The target was a heme-degrading domain-containing protein from Burkholderiaceae.

Target sequence: MVKAIAAPRVETFDEQASRTTLPTFGEDVARKLGEIAVNIAARRTLPIVVSVKSVHRTLFYCALEGSCADNDKWIRRKENTVLHFGKSSLEVGAQLRRDGRTLADSGLSEEHYTVYGGGVPLRVANAGIVGVMSVSGLEDFKDHELVIETLRWHLDLSLNSTFVQ

Starting nanobody, numbered sequentially along its chain: QVQLVESGGGLVQPGGSLRLSCAASGFTLSPAIINWYRQVPGQGLEWVTSISSFGSTFYADSVKGRFTVSRDNPKSTVSLQMNSLKPEDTGVYYCMALVLGRRVEKHWGQGTQVTVSS

In silico complex, binder last:
Amino acid sequence: MVKAIAAPRVETFDEQASRTTLPTFGEDVARKLGEIAVNIAARRTLPIVVSVKSVHRTLFYCALEGSCADNDKWIRRKENTVLHFGKSSLEVGAQLRRDGRTLADSGLSEEHYTVYGGGVPLRVANAGIVGVMSVSGLEDFKDHELVIETLRWHLDLSLNSTFVQ
Amino acid sequence: QVQLVESGGGLVQPGGSLRLSCAASGFTLSPAIINWYRQVPGQGLEWVTSISSFGSTFYADSVKGRFTVSRDNPKSTVSLQMNSLKPEDTGVYYCMALVLGRRVEKHWGQGTQVTVSS
């Protein structure tokens, strides 16, 4: 149970999701999100892969120097988890651990799914989940935070609150 | 082949203004993301501002409200308008073009000196 405190306070996954909901999504928005994430990563010399996809196809994909083919496999696993559960891969992991369950309990192979952070559903108001943005190459919670930071920059939101676990 | 050249640096009093320019040649500017960095003596590079290929602008907290970045793709230039300058803005300002493809390429300019002093 998270106790509410005065600002700044710990952001729940539900609050994070509502605060990162997009007004629209399509090919141009996917490119804008991808460019933001790649620019942040290049600035910080982060060896990551960035992916933005709709439910049906990849709209942006970029590998930065120092990343490797294993990162591409992690991207697909994170995307699969997000699309299956309708939650970020970080949130899925937290929920399964809290419930004492594993991916195998849901009939899902770790070959194709993961509970490591870095996959985040893209939500549009009144349309639900329309895609996934994913990062691979850092610690799982840092992969997740980079996606959230990207969404906040796109929406011109301040980083006045943090989600710390 | 690929070149970025900064210009417009100089000496200015606190509270003054300068306009930096970054001129690109040897590549197409319009799809590139442009960043400005500055190096204060004895410190590392500090990110100052970015302008995306779509024209979206992003600023470090230390310069927000005082600096404005813009691009002129037909002229292959990016400009940085610096207002209300402070002594702590002193440094060598570099532009960097980030060119996206299957690999990300960084192209750096040579830098231009900005000195804010009375």

Every structure and binding outcome here came from computation, and none was measured.

## Round 1: Position 54

Swapping the binder's phenylalanine 54 to leucine roughly matched the starting design in predicted binding, so the start remained the incumbent, the best design so far. In the CDR2 loop, Phe54 had rested against the target's Arg31, Lys32 and Glu35. Leucine kept the first two and traded Glu35 for Asp28, while binder Val104 lost target Leu64. Charged side chains have nonpolar stems, which either residue could plausibly cover.

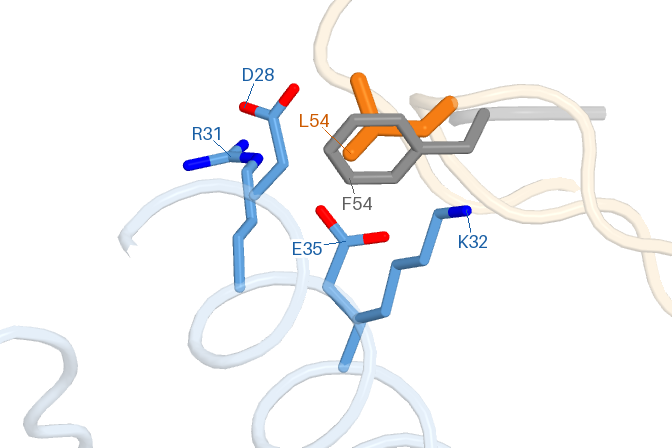
Phenylalanine 54 to leucine, with the old side chain gray, the new one orange, and target Asp28, Arg31, Lys32 and Glu35 blue. These views use one predicted model apiece and draw its polar contacts as dashes; the discussion ignores those that don't recur across predictions.

## Round 2: Position 53

With serine 53 changed to threonine, predicted affinity slipped. This CDR2 residue kept its hydrogen bond to target Glu35 and added a backbone bond and packing there. However, in CDR3, Leu100 and Val104 lost the target's Phe60 and Leu64, so the local gain may have cost fit elsewhere.

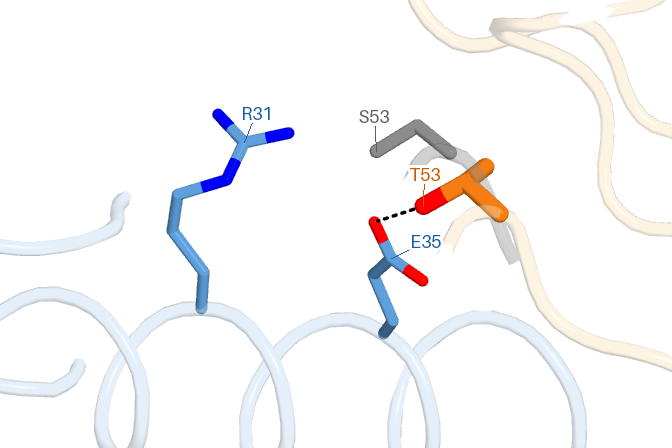
Serine 53 to threonine, beside target Arg31 and Glu35.

## Round 3: Positions 35, 50, 53 and 59

Carrying asparagine 35 to aspartate, serine 50 to alanine, serine 53 to alanine and tyrosine 59 to asparagine, the modelled complex appeared far less stable than the incumbent's. Binder Asn35 and Ser50 had hydrogen-bonded to target Asn39, and Ser53 to target Glu35, while Tyr59 only grazed target Trp153. Alanine side chains cannot make such bonds, but the variant had no reliable placement and no single swap could be blamed.

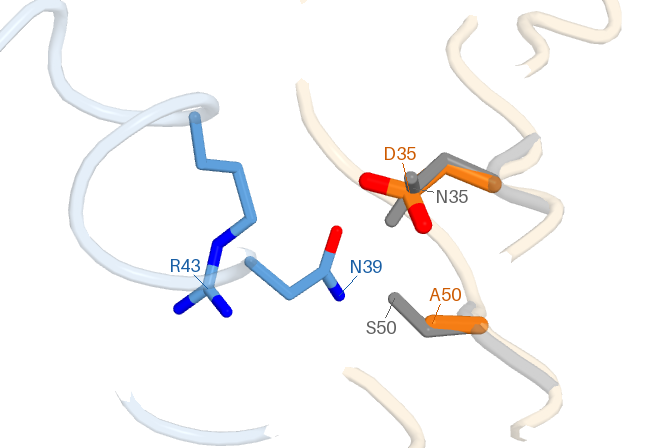
Asparagine 35 to aspartate and serine 50 to alanine, overlaid on the incumbent's pose near target Asn39 and Arg43.

## Round 4: Position 31

After a swap of proline 31 to asparagine, the complex was expected to form about as readily, and the incumbent stayed. This CDR1 proline had no steady partner, whereas asparagine hydrogen-bonded to target Arg31. Elsewhere the binder gained contacts with target Glu35, Cys62 and Ala63 and lost others with Ile36, Val38 and Phe60, perhaps an even trade.

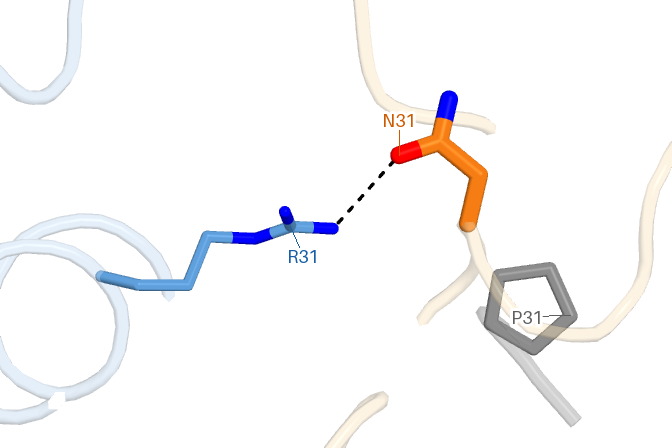
Proline 31 to asparagine, beside target Arg31.

## Round 5: Position 52

Serine 52 to glycine registered a drop in computed affinity. Both residues only brushed target Glu35. Binder Trp47 gained target Trp153, and binder Phe54 shifted from Glu35 to Asp28. Glycine may have loosened CDR2 unhelpfully among these neighbours, but the contacts offered no clear explanation.

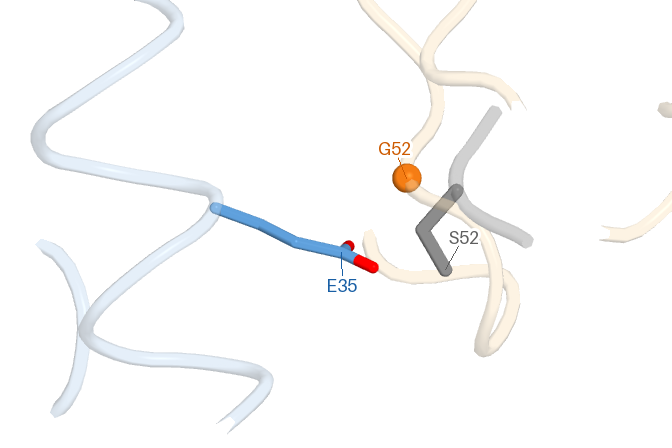
Serine 52 to glycine, near target Glu35.

## Round 6: Positions 50, 54, 102 and 106

According to the model, combining serine 50 to leucine, phenylalanine 54 to glutamate, arginine 102 to phenylalanine and lysine 106 to valine likely diminished binding greatly. No trustworthy arrangement emerged. Leucine could not replace Ser50's hydrogen bond to target Asn39, and glutamate brought negative charge toward target Asp28 and Glu35. In CDR3, Arg102 had lacked a steady partner, but Lys106 had bonded to the backbone of target Ala42. Several swaps could therefore have contributed.

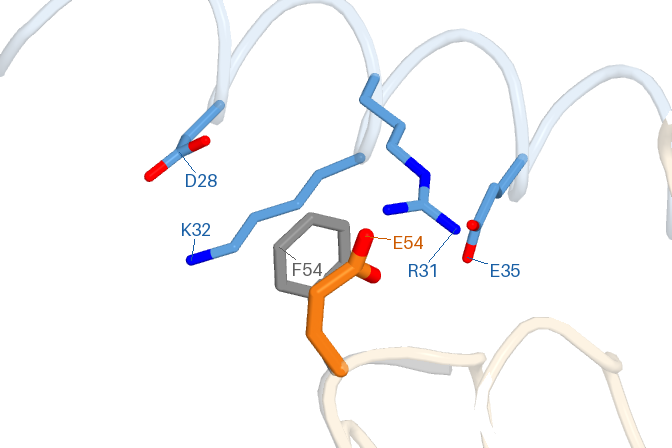
Phenylalanine 54 to glutamate, overlaid on the incumbent's pose among target Asp28, Arg31, Lys32 and Glu35.

## Round 7: Position 33

The binder carrying isoleucine 33 to glycine fell far short of the incumbent in predicted binding. From CDR1, Ile33 had lain against Glu35 and Asn39 on a target helix. Removing its side chain probably left a gap and a floppier loop, and the binder could no longer be placed with confidence.

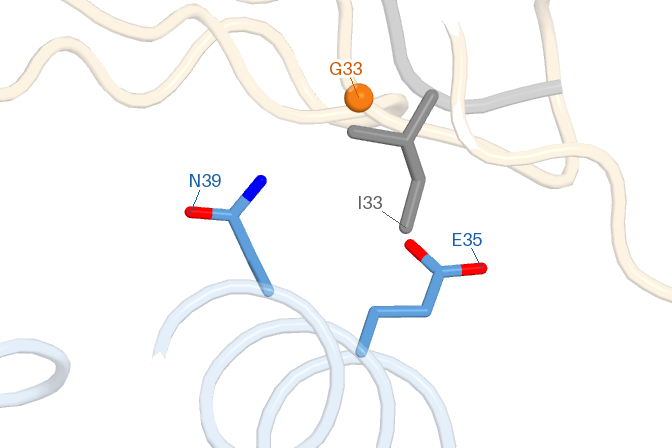
Isoleucine 33 to glycine, facing target Glu35 and Asn39.

## Round 8: Positions 50, 52, 53 and 59

Where serine 50 to glutamine, serine 52 to tryptophan, serine 53 to threonine and tyrosine 59 to phenylalanine were made together, predicted affinity fell steeply. Three small CDR2 residues facing target Glu35 and Asn39 had all grown. Crowding was a reasonable suspicion, though there was no dependable structure to check it against.

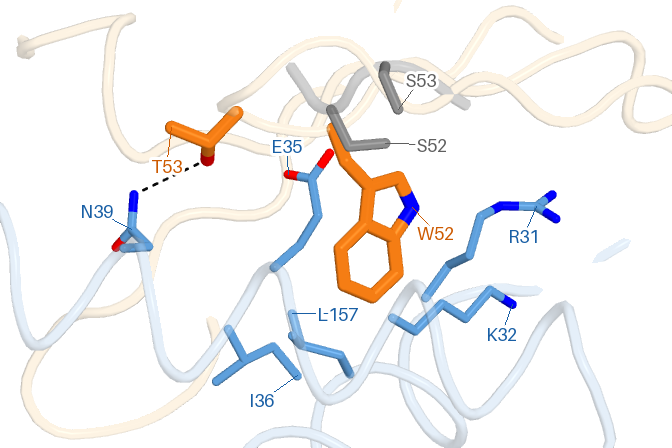
Serine 52 to tryptophan and serine 53 to threonine, near target Arg31, Lys32, Glu35, Ile36, Asn39 and Leu157.

## Round 9: Position 35

With asparagine 35 swapped to tyrosine, the computed complex looked much less stable, and its geometry was uncertain. The binder's Asn35, in CDR1, had hydrogen-bonded to target Asn39. Two amides pair well because each can donate and accept, and a bulky ring probably could not preserve that close fit.

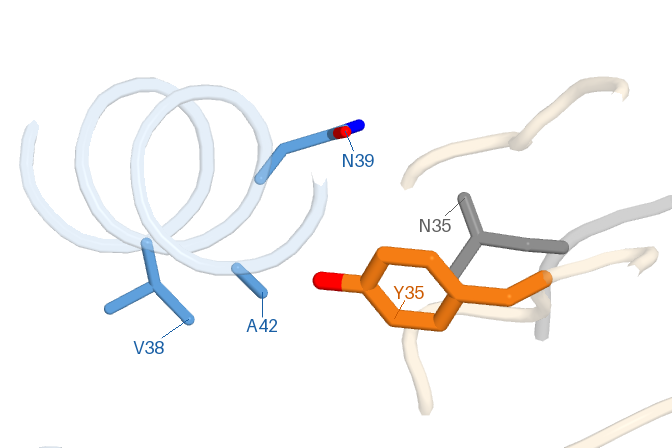
Asparagine 35 to tyrosine, beside target Val38, Asn39 and Ala42.

## Round 10: Position 98

Changing leucine 98 to methionine gave a complex expected to form far less readily. Leu98, in CDR3, had nestled against target Val38, Asn39 and Ala42, while the variant found no convincing position. Methionine is also hydrophobic but is longer and unbranched, which suggested that shape mattered here.

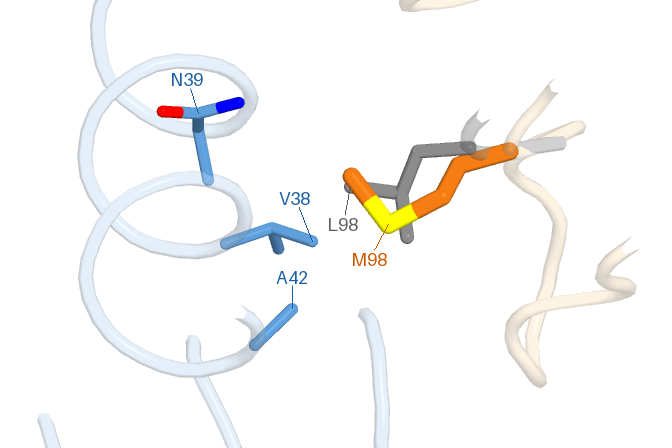
Leucine 98 to methionine, against target Val38, Asn39 and Ala42.

## Round 11: Positions 33, 35, 54 and 101

Isoleucine 33 to leucine, asparagine 35 to glutamate, phenylalanine 54 to tyrosine and glycine 101 to arginine together sent computed affinity sharply down. The first two altered partners of target Asn39, the third added a hydroxyl near target Lys32, and the fourth changed a residue without steady contacts. With no credible structure, their effects could not be separated.

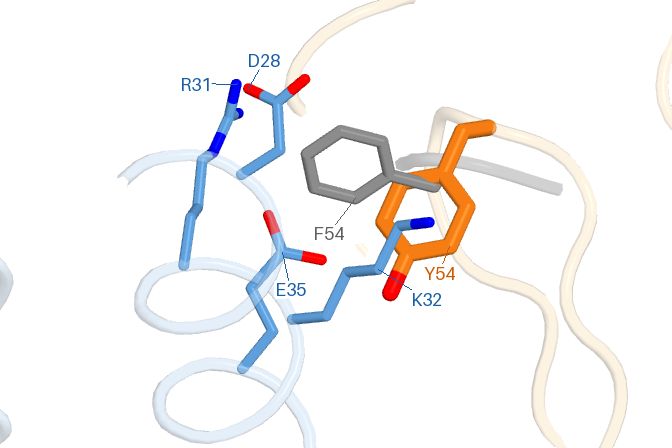
Phenylalanine 54 to tyrosine, overlaid on the incumbent's pose near target Asp28, Arg31, Lys32 and Glu35.

## Round 12: Positions 53, 54, 58 and 101

The model suggested that serine 53 to threonine, phenylalanine 54 to leucine, phenylalanine 58 to methionine and glycine 101 to arginine jointly weakened binding. Thr53 hydrogen-bonded to target Arg31 and Glu35, and Leu54 covered target Arg31 and Lys32. Met58 kept target Ile36 and Trp153 and added Leu157, while Arg101 found no steady partner. Binder Leu98 and Leu100 lost target Val38 and Phe60, but the contacts alone did not explain the decline.

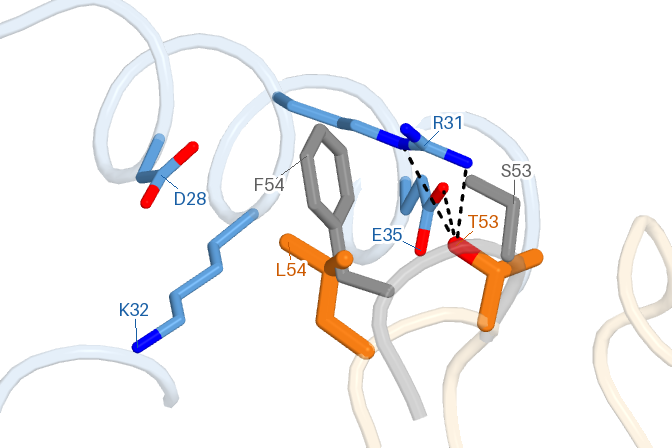
Phenylalanine 54 to leucine and serine 53 to threonine, beside target Asp28, Arg31, Lys32 and Glu35.

## Round 13: Positions 52, 53, 54 and 56

The binder carrying serine 52 to glycine, serine 53 to threonine, phenylalanine 54 to leucine and serine 56 to glutamine outperformed the incumbent in predicted binding, and all four swaps were carried forward. Ser56 had made no steady contact, but the longer glutamine hydrogen-bonded to target Glu35, whose carboxylate can accept several such bonds. Thr53 bonded to target Arg31 and Glu35, Leu54 lay against target Asp28, Arg31 and Lys32, and Gly52 only skimmed the surface.

Elsewhere the binder gained packing with target Trp153 and Glu35 and lost some with Val38, Ala42 and Phe60. Three of these swaps had been neutral or harmful alone. Gln56 may have made the difference, or the loop may have worked as a unit, but no variant isolated the cause.

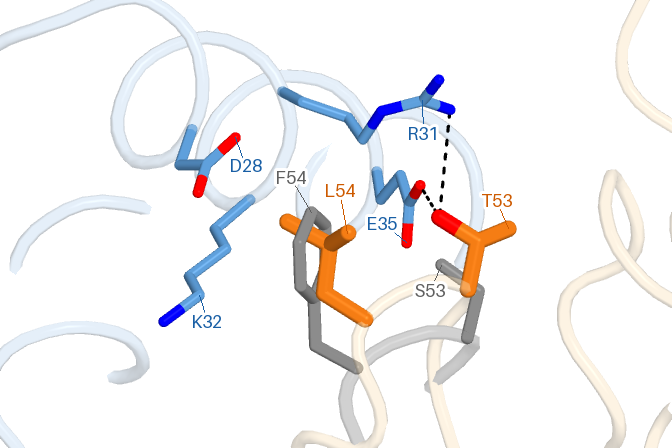
Serine 53 to threonine and phenylalanine 54 to leucine, facing target Asp28, Arg31, Lys32 and Glu35.

## Round 14: Position 101

When the new incumbent underwent glycine 101 to arginine, predicted affinity was about preserved, and the swap was not kept. Neither residue engaged the target steadily, which probably explained why this CDR3 site tolerated added size and charge.

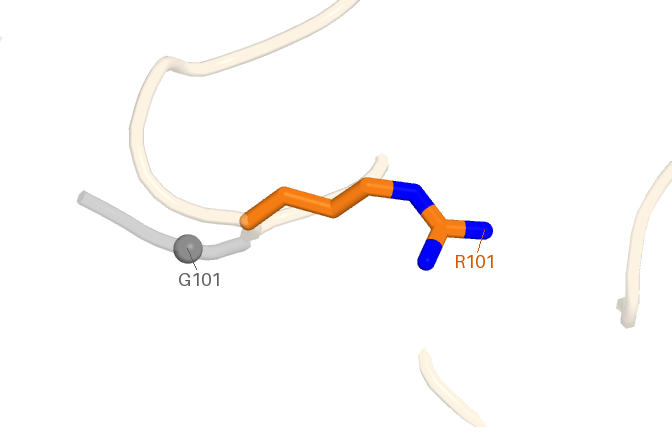
Glycine 101 to arginine, with no target residue near enough to draw.

## Round 15: Position 31 revisited

Carrying proline 31 to asparagine, the modelled complex appeared more stable, and this variant became the incumbent. Asn31 made only glancing contact with target Arg31, where proline had made no steady contact. Binder Ile33 lost target Asn39, but binder Val104 gained packing with target Cys62 and a backbone-to-backbone hydrogen bond with target Ala63. The benefit thus seemed indirect. Since the same swap had been neutral in round 4, it apparently depended on the remodelled CDR2.

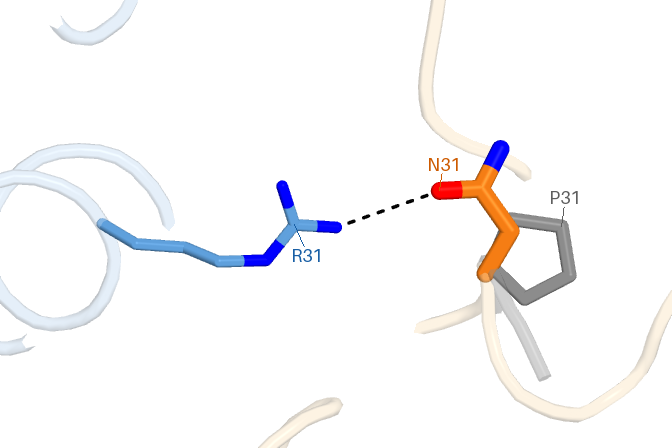
Proline 31 to asparagine, near target Arg31.

## Round 16: Positions 35, 52, 58 and 102

With asparagine 35 to leucine, glycine 52 to aspartate, phenylalanine 58 to isoleucine and arginine 102 to lysine, the complex was predicted to form less readily. Leu35 touched target Arg43 but gave up the hydrogen bond to target Asn39, and Asp52 set a negative charge beside target Glu35. Ile58 kept target Trp153 but lost Ile36 and Leu157. Any of these might have hurt, whereas Lys102 retained arginine's backbone bond to target Ala63.

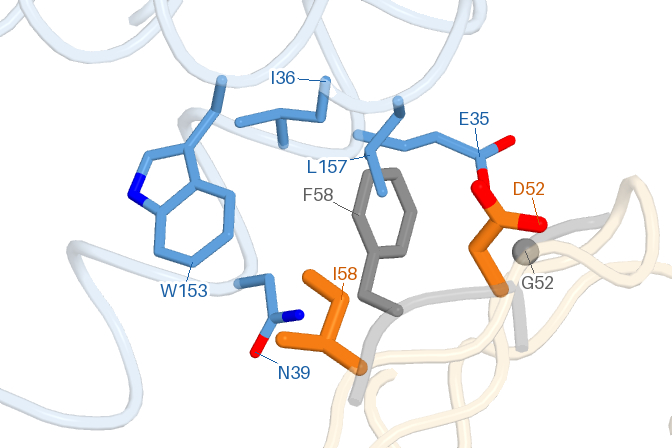
Phenylalanine 58 to isoleucine and glycine 52 to aspartate, among target Glu35, Ile36, Asn39, Trp153 and Leu157.

## The final design and what the target wanted

The best design came from round 15 and carried Asn31, Gly52, Thr53, Leu54 and Gln56. It was predicted to bind far better than the start, with a confidently modelled interface.

Final sequence: QVQLVESGGGLVQPGGSLRLSCAASGFTLSNAIINWYRQVPGQGLEWVTSIGTLGQTFYADSVKGRFTVSRDNPKSTVSLQMNSLKPEDTGVYYCMALVLGRRVEKHWGQGTQVTVSS

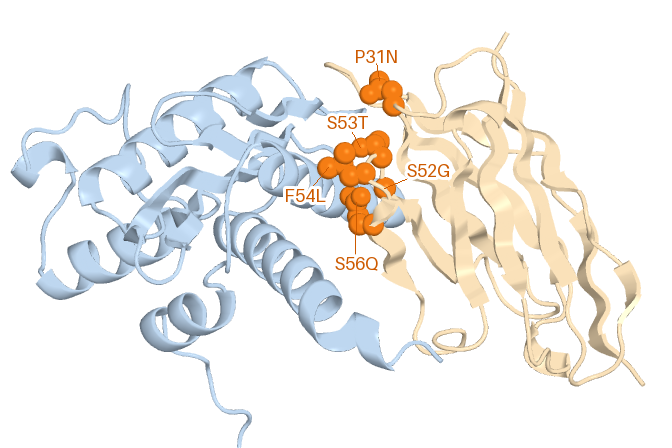
The whole final complex, with the target pale blue, the binder pale orange and side chains that differ from the start as orange spheres.

The predictions favored a close fit around the target helix bearing Glu35 and Asn39. That meant compact hydrogen-bonding residues at binder positions 35 and 50, flanked by the branched hydrophobic Ile33 and Leu98. In CDR2 they favored a combination: Gly52, polar Thr53 and Gln56 directed at target Glu35, and nonpolar Leu54 over the neighbouring charged residues. Asn31 helped once that combination was present.

Around this core, the best design set aromatic Tyr37, Trp47 and Phe58 against the target's Ile36, Arg43, Trp153 and Leu157. Its CDR3 bonded to the target's backbone through Arg102, Val104 and Lys106, and its Arg103 formed a salt bridge with target Glu65.

The predictions disfavored glycine at binder position 33, tyrosine at 35 and even the conservative methionine at 98. Replacing Ser50 or putting acidic residues at 52 or 54 also looked risky, though those swaps were only tried alongside others.